The target is a bacterial GDSL-like lipase/acylhydrolase.

Target sequence: MDFLIKENQKVVCIGDSITDCGRRAEFAPFGNGYVKYFNDMLIASYPEKNITVINKGIGGNTIIDLENRWEDDVIYHKPDWLTILIGINDLHHLLRKNMDWQECTDEKFAQRYQDILTRTKKRIKCGIVLLEPFYISTDSSDKWRASVLRELKKYIRVVRKMSEMFDTKIVNLHEIFQKQLRYRDTETFCPEPVHPNTTGHIVIASNLFSVFKK

Starting minibinder: NERERLIKKAEKMKKEIEKMEKELAKELQKMAKKGLLTKKQVQDFIFGFNMLEDELDRFIEFLRQGR

Predicted structure:
Amino acid sequence: MDFLIKENQKVVCIGDSITDCGRRAEFAPFGNGYVKYFNDMLIASYPEKNITVINKGIGGNTIIDLENRWEDDVIYHKPDWLTILIGINDLHHLLRKNMDWQECTDEKFAQRYQDILTRTKKRIKCGIVLLEPFYISTDSSDKWRASVLRELKKYIRVVRKMSEMFDTKIVNLHEIFQKQLRYRDTETFCPEPVHPNTTGHIVIASNLFSVFKK
Amino acid sequence: NERERLIKKAEKMKKEIEKMEKELAKELQKMAKKGLLTKKQVQDFIFGFNMLEDELDRFIEFLRQGR
């Protein structure tokens, strides 16, 4: 029985507010979200392995922000495993016509995602796990939510394409949450469709942890 | 220096916004239980606060990366 993360290995988890979760402030260094629960699960299951988890989430980030800090926050750390959860802010910048909205299309998202993965594979030897951006709602009758649900499919396709192109592991988080919403309301997982509560973060952490089981 | 002072101010403002959001969320949930607001309306208000907090996080990081 092999767990894919080995003794003394380092995992970097990078993303936005869903990853950040106060990791730079009150809940330093892991935040109070899925990165913390993932680290707790690693310790609970494999205390002897001395696995290191580093949270590199920053609230509000788009993939442009990740690209800009990629050297310092990923390459410098030389992780053995890298997890990436990004894209919901890119989509929101596009739909809200934020100042950088033209740089936040699914085509631009794909270009920058490919750039950071290419740089990573060229510069360091690490396993990669891509987590899909998600939206915890099934409400297609509301115009805004319907637009988010429709456009999100394009960003998820990009993540799936990147996973295939770079032979990564992937967690289909949007599909996972959509299936759970067949049984429980949005409030069970989040106070609003984007930022999970404790239960929503445990959904993320448990599915991430499962990726590393053989 | 001046960037560090601005960072501390922004961090304080973010904490104040988080506190206001928690207080408001409690009242919004009470109103929803009374049927005065829909669940969607409560979610939309909370999302607005979370997006503001996210923008402050981006601003703070911009200041930290400055020269």

All structures and binding outcomes here are computer predictions, not measurements.

Round 1 tries D54S. Asp54, on the binder's second helix, hydrogen-bonds to the target's Ser17 and His195 and rests against Gly60. The mutation is predicted to impair binding, so the starting design remains the parent, the best design so far. Ser54 only grazes those residues, probably because it is too short to make the same hydrogen bonds.

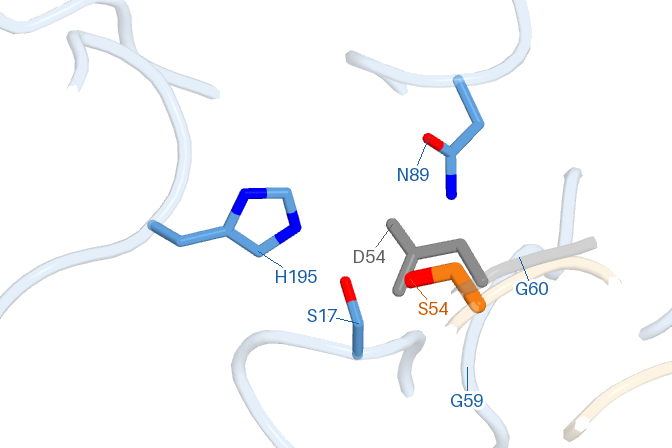
D54S, with the old side chain in gray, the new one in orange, and target residues including Ser17, Gly60 and His195 in blue. These views use one predicted model apiece and draw its polar contacts as dashes; the discussion ignores those that don't recur across predictions.

Round 2 makes M51F on the same helix, where Met51 brushes the target's Asn89, Arg96 and His195. Predicted binding is about the same, and the parent stays. Phe51 settles against Arg96, and the binder's Glu55 gains a hydrogen bond to target His93, but these additions apparently count for little.

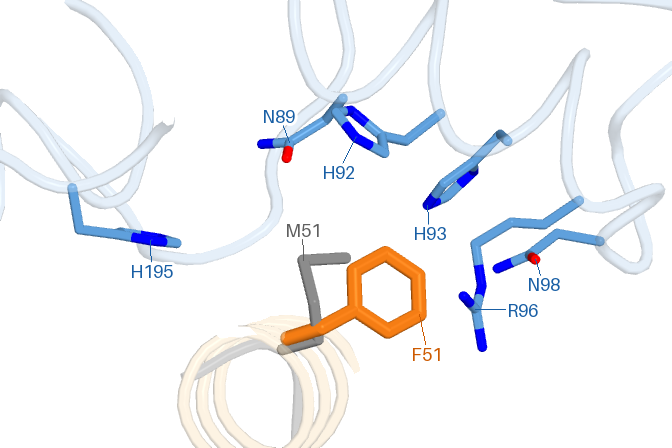
M51F near target Asn89, His93, Arg96 and His195.

In round 3, Q65R replaces a glutamine near the end of the second helix that only skims the target's Arg69. The modelled interface improves, and this design becomes the parent. Arg65 lies along Arg69 and forms salt bridges with target Asp72 and Asp73, while the binder's Arg67 also pairs with Asp72. Reaching this acidic patch seems to outweigh the cost of bringing two arginines together.

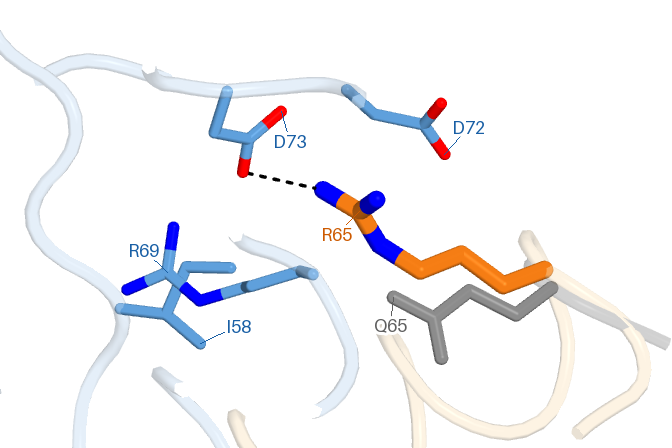
Q65R with target Arg69, Asp72 and Asp73.

Round 4 combines E2L/E61Y. Glu2, on the first helix, has no lasting target contact, while Glu61, on the second, forms a salt bridge with target Arg24 and leans on Ile58. The pair is predicted to impair binding and is dropped. Leu2 makes no steady contact, and Tyr61 touches target Ile58 and Arg69 but gives up the salt bridge. The binder's Arg65 also leaves Arg69, and its Arg67 loses target Asp72. These losses cast suspicion on the tyrosine, though this round cannot separate the two mutations.

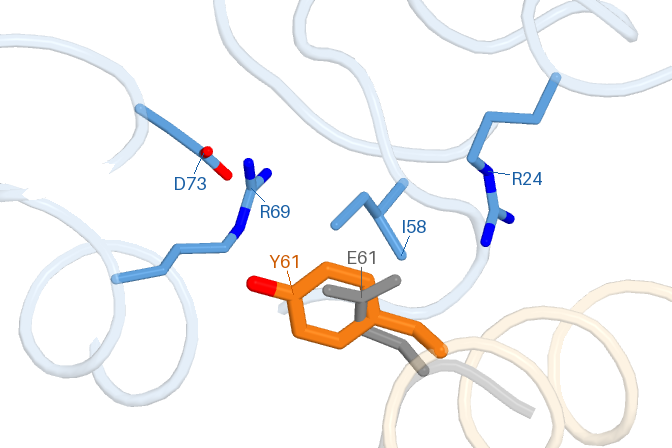
E61Y with target Arg24, Ile58, Arg69 and Asp73.

Round 5 tests E61Y alone, again removing the glutamate that meets target Arg24 and Ile58. The modelled interface deteriorates, so Glu61 stays. The ring lies against target Ile58 and Arg69, the bridge to Arg24 is gone, and the binder's Arg65 loses target Asp73. The tyrosine is enough to set this parent back, plausibly because its packing does not repay the lost charge pairs.

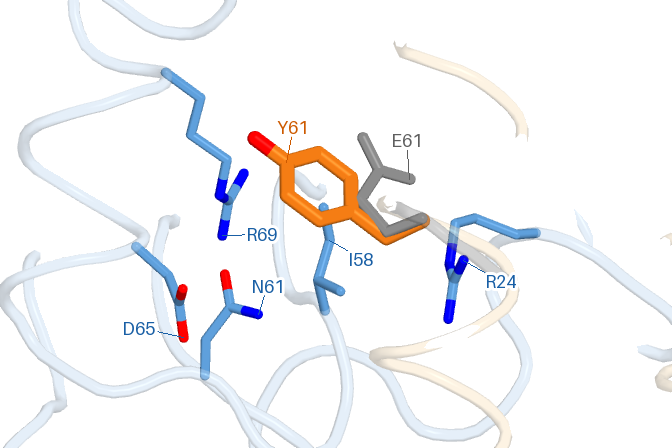
E61Y among target Arg24, Ile58, Asp65 and Arg69.

Round 6 brings E53M, at a second-helix position with no stable partner on the target. Predicted binding hardly moves, and the mutation is not kept. Met53 finds no partner either, which likely explains why losing this charge matters so little.

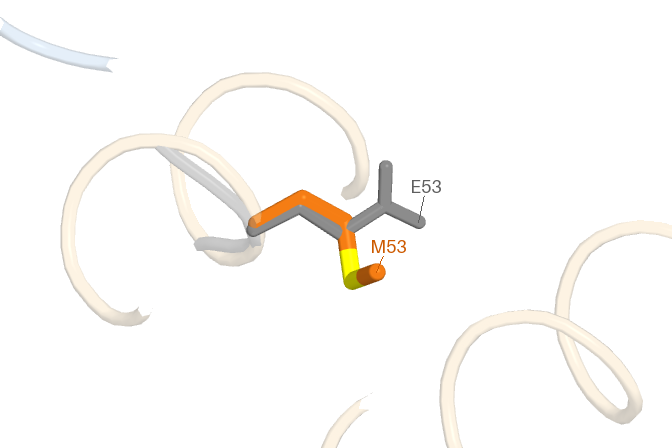
E53M, with no target residue close enough to draw.

Round 7 pairs R64Q/R65D. The binder's Arg64 sits near the like-charged target Arg24, and Arg65 contacts target Arg69, Asp72 and Asp73. Together the mutations are predicted to impair binding, and the parent stands. Gln64 hydrogen-bonds to Arg24, which looks favorable, but Asp65 loses hold of the target. The likelier culprit is the short, negative aspartate, which cannot pair with an acidic patch, although neither mutation is tested alone.

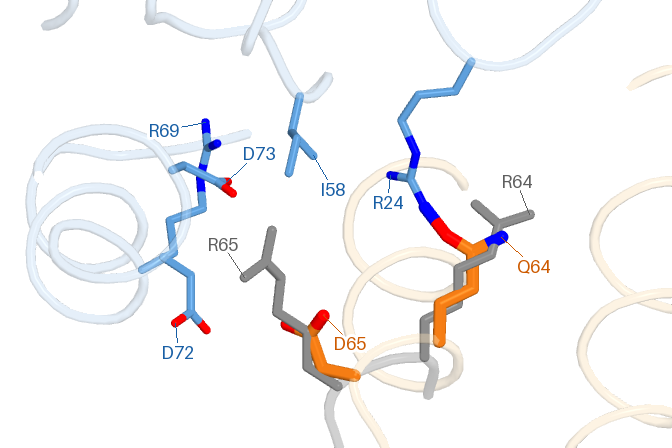
R64Q/R65D with target Arg24, Arg69, Asp72 and Asp73.

Round 8 moves up the second helix with Q43L. Gln43 hydrogen-bonds to the target's Arg145 and Thr186 and presses against Glu192. The modelled interface deteriorates sharply, and the glutamine is retained. Leu43 touches target Pro191 and Glu192, but its side chain cannot form hydrogen bonds, and the binder's Phe47 loses contact with target His195. A greasy group here probably leaves polar target atoms without partners and may disturb the neighboring packing.

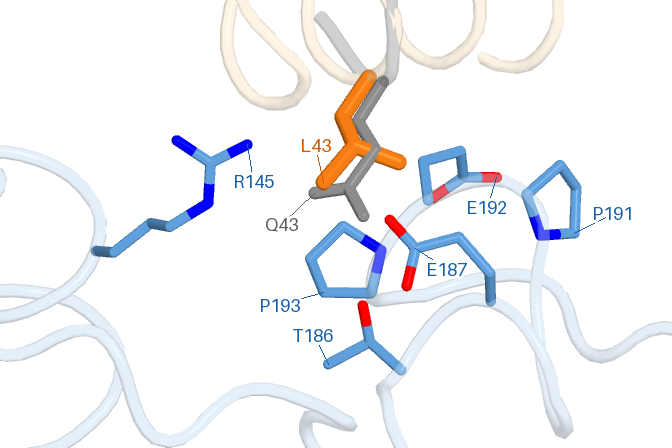
Q43L surrounded by target Arg145, Thr186, Pro191 and Glu192.

In round 9, E61Q removes the charge from the glutamate beside target Arg24 and Ile58 while roughly preserving its shape. The change is predicted to impair binding and is set aside. Gln61 still meets Ile58 and adds a hydrogen bond to target Asn61, but the salt bridge disappears. So do the links from binder Gln43 to target Thr186 and from binder Arg67 to target Asp72. With both glutamine and tyrosine falling short, this parent appears to benefit from a negative charge at position 61.

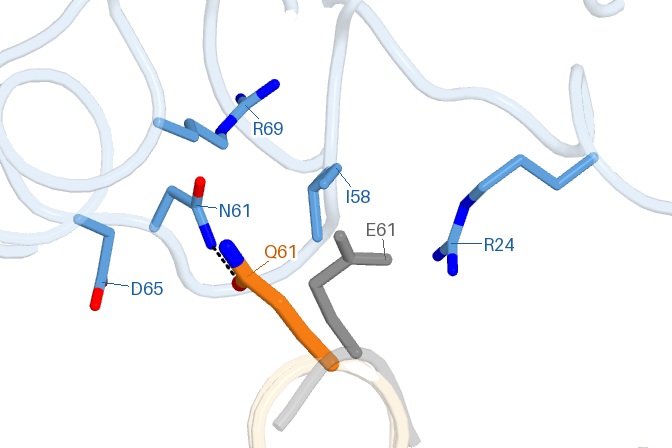
E61Q near target Arg24, Ile58 and Asn61.

Round 10 tries D54Q, replacing the aspartate that hydrogen-bonds to target Ser17 and His195. The modelled interface deteriorates, leaving the parent unchanged. Gln54 keeps those bonds and adds one to the backbone of target Gly60, so the contacts do not explain the result. Taken with serine, it suggests that the site prefers aspartate's charge, its size, or both.

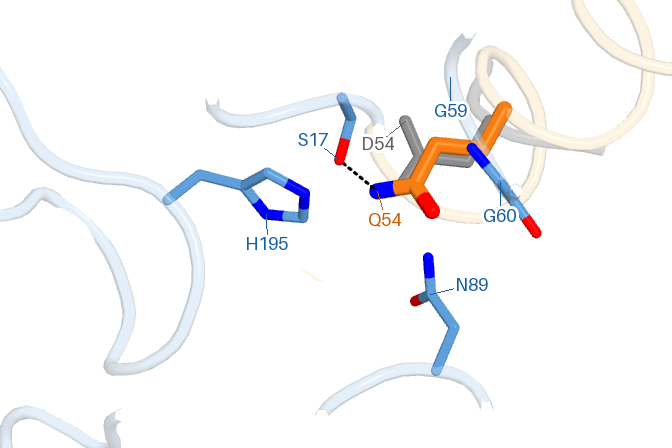
D54Q with target Ser17, Gly59, Gly60 and His195.

Round 11 changes two second-helix residues with D44Q/R58N. Asp44 forms a salt bridge with target Arg145, while Arg58 forms one with target Asp65 and hydrogen-bonds to the Gly60 backbone. This combination is predicted to impair binding and is discarded. Gln44 has no steady contact, Asn58 makes only a backbone-to-backbone hydrogen bond with target Gly59, and binder Gln43 loses target Thr186. A new bridge from binder Lys40 to target Asp139 apparently cannot compensate. Each mutation's share of the loss is unknown.

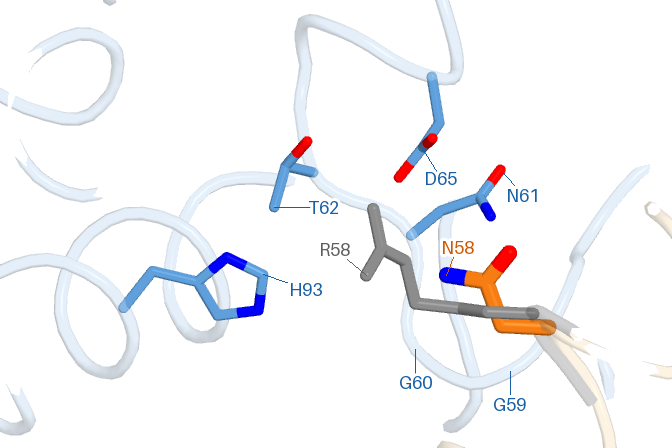
R58N beside target Gly59, Gly60 and Asp65.

Round 12 makes D57N. Asp57, on the second helix, pairs with target Arg24 and touches Gly59, but also lies near the negative Asp20. The modelled interface deteriorates, and Asp57 stays. Asn57 retains only the Gly59 contact, and the binder's Asp54 loses its hydrogen bonds to target Ser17 and His195. The salt bridge may help position this stretch of helix, making it worth the nearby repulsion.

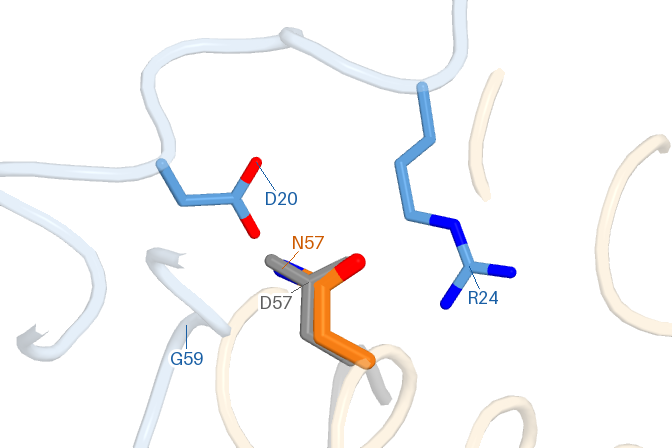
D57N with target Asp20, Arg24 and Gly59.

Round 13 introduces G48E/M51F in the middle of the second helix. Gly48 has no persistent target contact, and Met51 just grazes target Arg96. The pair is predicted to improve binding, and both mutations join Q65R in the new parent. Glu48 forms a salt bridge with Arg96, and Phe51 nestles against Arg96 and target His93. The binder's Glu55 gains a hydrogen bond to His93 and its Arg58 a bridge to target Asp100, although its Gln43 loses target Thr186. Since M51F alone makes little difference in the starting design, the gain may come from Glu48 or from the two residues holding Arg96 together. G48E is not tested by itself.

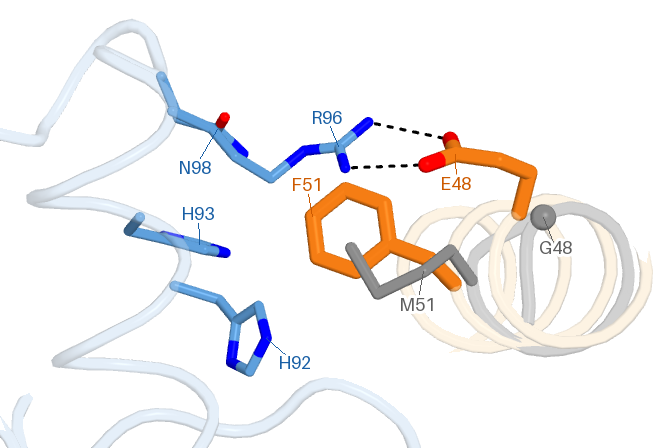
G48E/M51F with target His92, His93, Arg96 and Asn98.

Round 14 tests F62L, at a second-helix phenylalanine with no regular target contact. The modelled interface is about as good as before, so the parent is kept. Leu62 brushes target Asp65, and the binder's Lys39 loses its bridge to target Asp185, neither with much apparent effect.

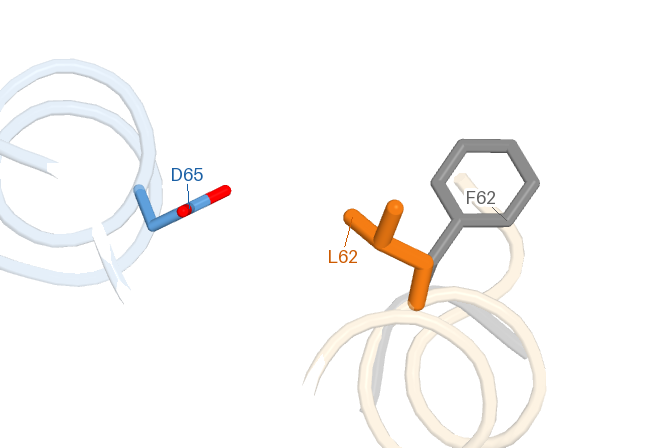
F62L next to target Asp65.

Round 15 combines E61Y/F62L, replacing the glutamate that meets target Arg24 and Ile58 along with its unengaged neighbor. Predicted binding stays roughly level, and neither mutation is adopted. Tyr61 loses the salt bridge but lies against target Ile58, Asp65 and Arg69 and hydrogen-bonds to the Asp65 backbone. Leu62 skims Asp65, and binder Arg65 loses target Asp72. The tyrosine's added contacts may offset the missing charge this time. Both its neighbor and the parent differ from round 5, so the tolerance cannot be credited to Leu62 alone.

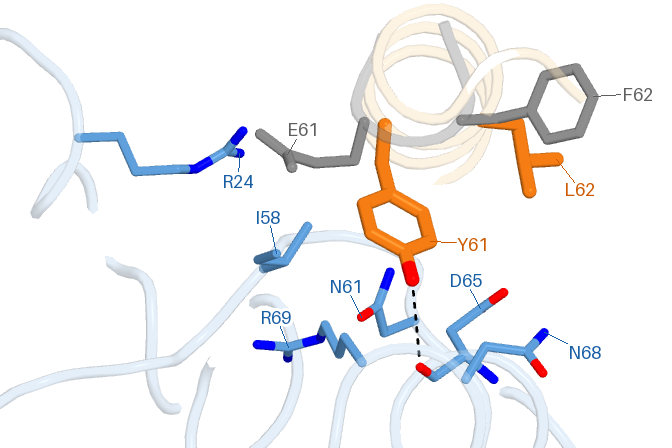
E61Y/F62L with target Arg24, Ile58, Asp65 and Arg69.

Round 16 turns to the first helix with I17T, where Ile17 makes no sustained contact with the target. There is little change in predicted binding, and the parent carries on. Thr17 also stays out of the interface, the likely reason for the flat result.

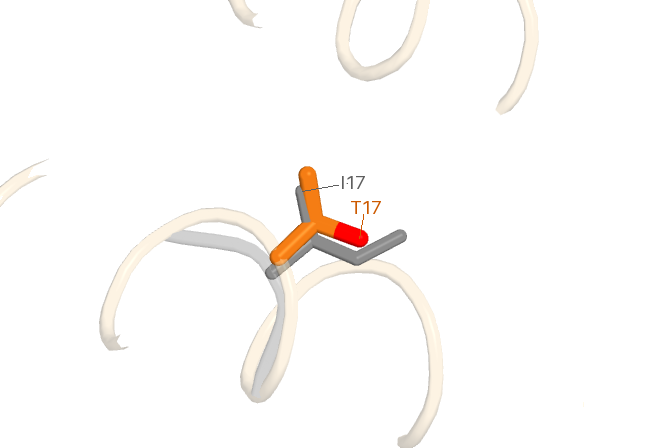
I17T, with no target residue near enough to show.

Round 17 tries E2L by itself, at the first-helix glutamate that has no steady target partner. The modelled interface holds about even, and the mutation is left out. Leu2 is equally uninvolved, which fits the view that E61Y drives the loss in round 4.

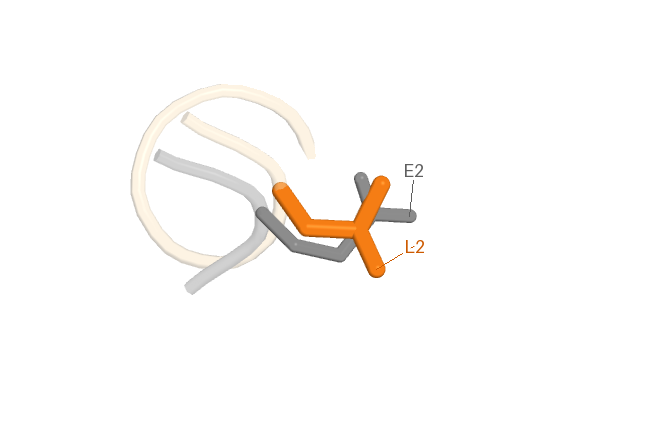
E2L, with no target residue within drawing range.

The best design overall carries G48E/M51F/Q65R. It is predicted to bind far better than the starting design, and its interface is modelled with confidence.

Final sequence: NERERLIKKAEKMKKEIEKMEKELAKELQKMAKKGLLTKKQVQDFIFEFNFLEDELDRFIEFLRRGR

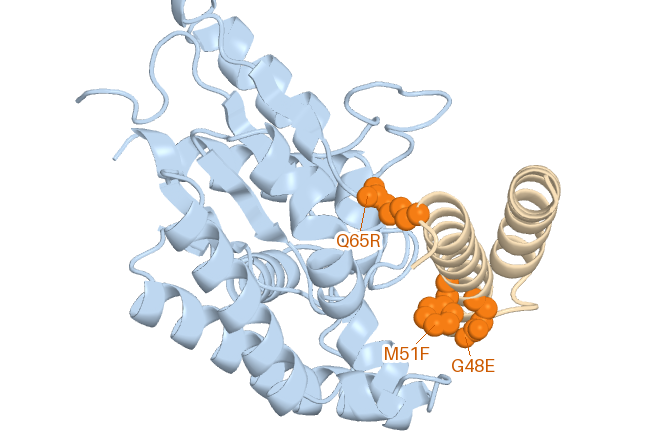
The final complex, with the target in pale blue, the binder in pale orange, and the side chains changed by G48E/M51F/Q65R as orange spheres.

The predictions favor a binder that lays one long helix along this target and matches its charges patch by patch. On that helix, they favor glutamine at 43 for hydrogen bonding near target Arg145, and aspartate at 54 for target Ser17 and His195. Acidic residues at 57 and 61 suit target Arg24, and arginine at 65 reaches target Asp72 and Asp73. Glutamate at 48 together with phenylalanine at 51 suits the surface around target Arg96 and His93. The binder's Asp44 and Arg58 are worth keeping, though they are tested only as a pair. Its Ile46 and Phe47 supply hydrophobic packing, and its Lys39, Lys40 and Asn50 add polar contacts, but none of these is varied.

The models argue most strongly against leucine at 43. They also disfavor serine or glutamine at 54, neutralizing 57, and probably an acid at 65. Removing the charge at 61 is usually costly and at best neutral. Mutations at binder positions 2, 17, 53 and 62, which scarcely meet the target, leave predicted binding about where it is.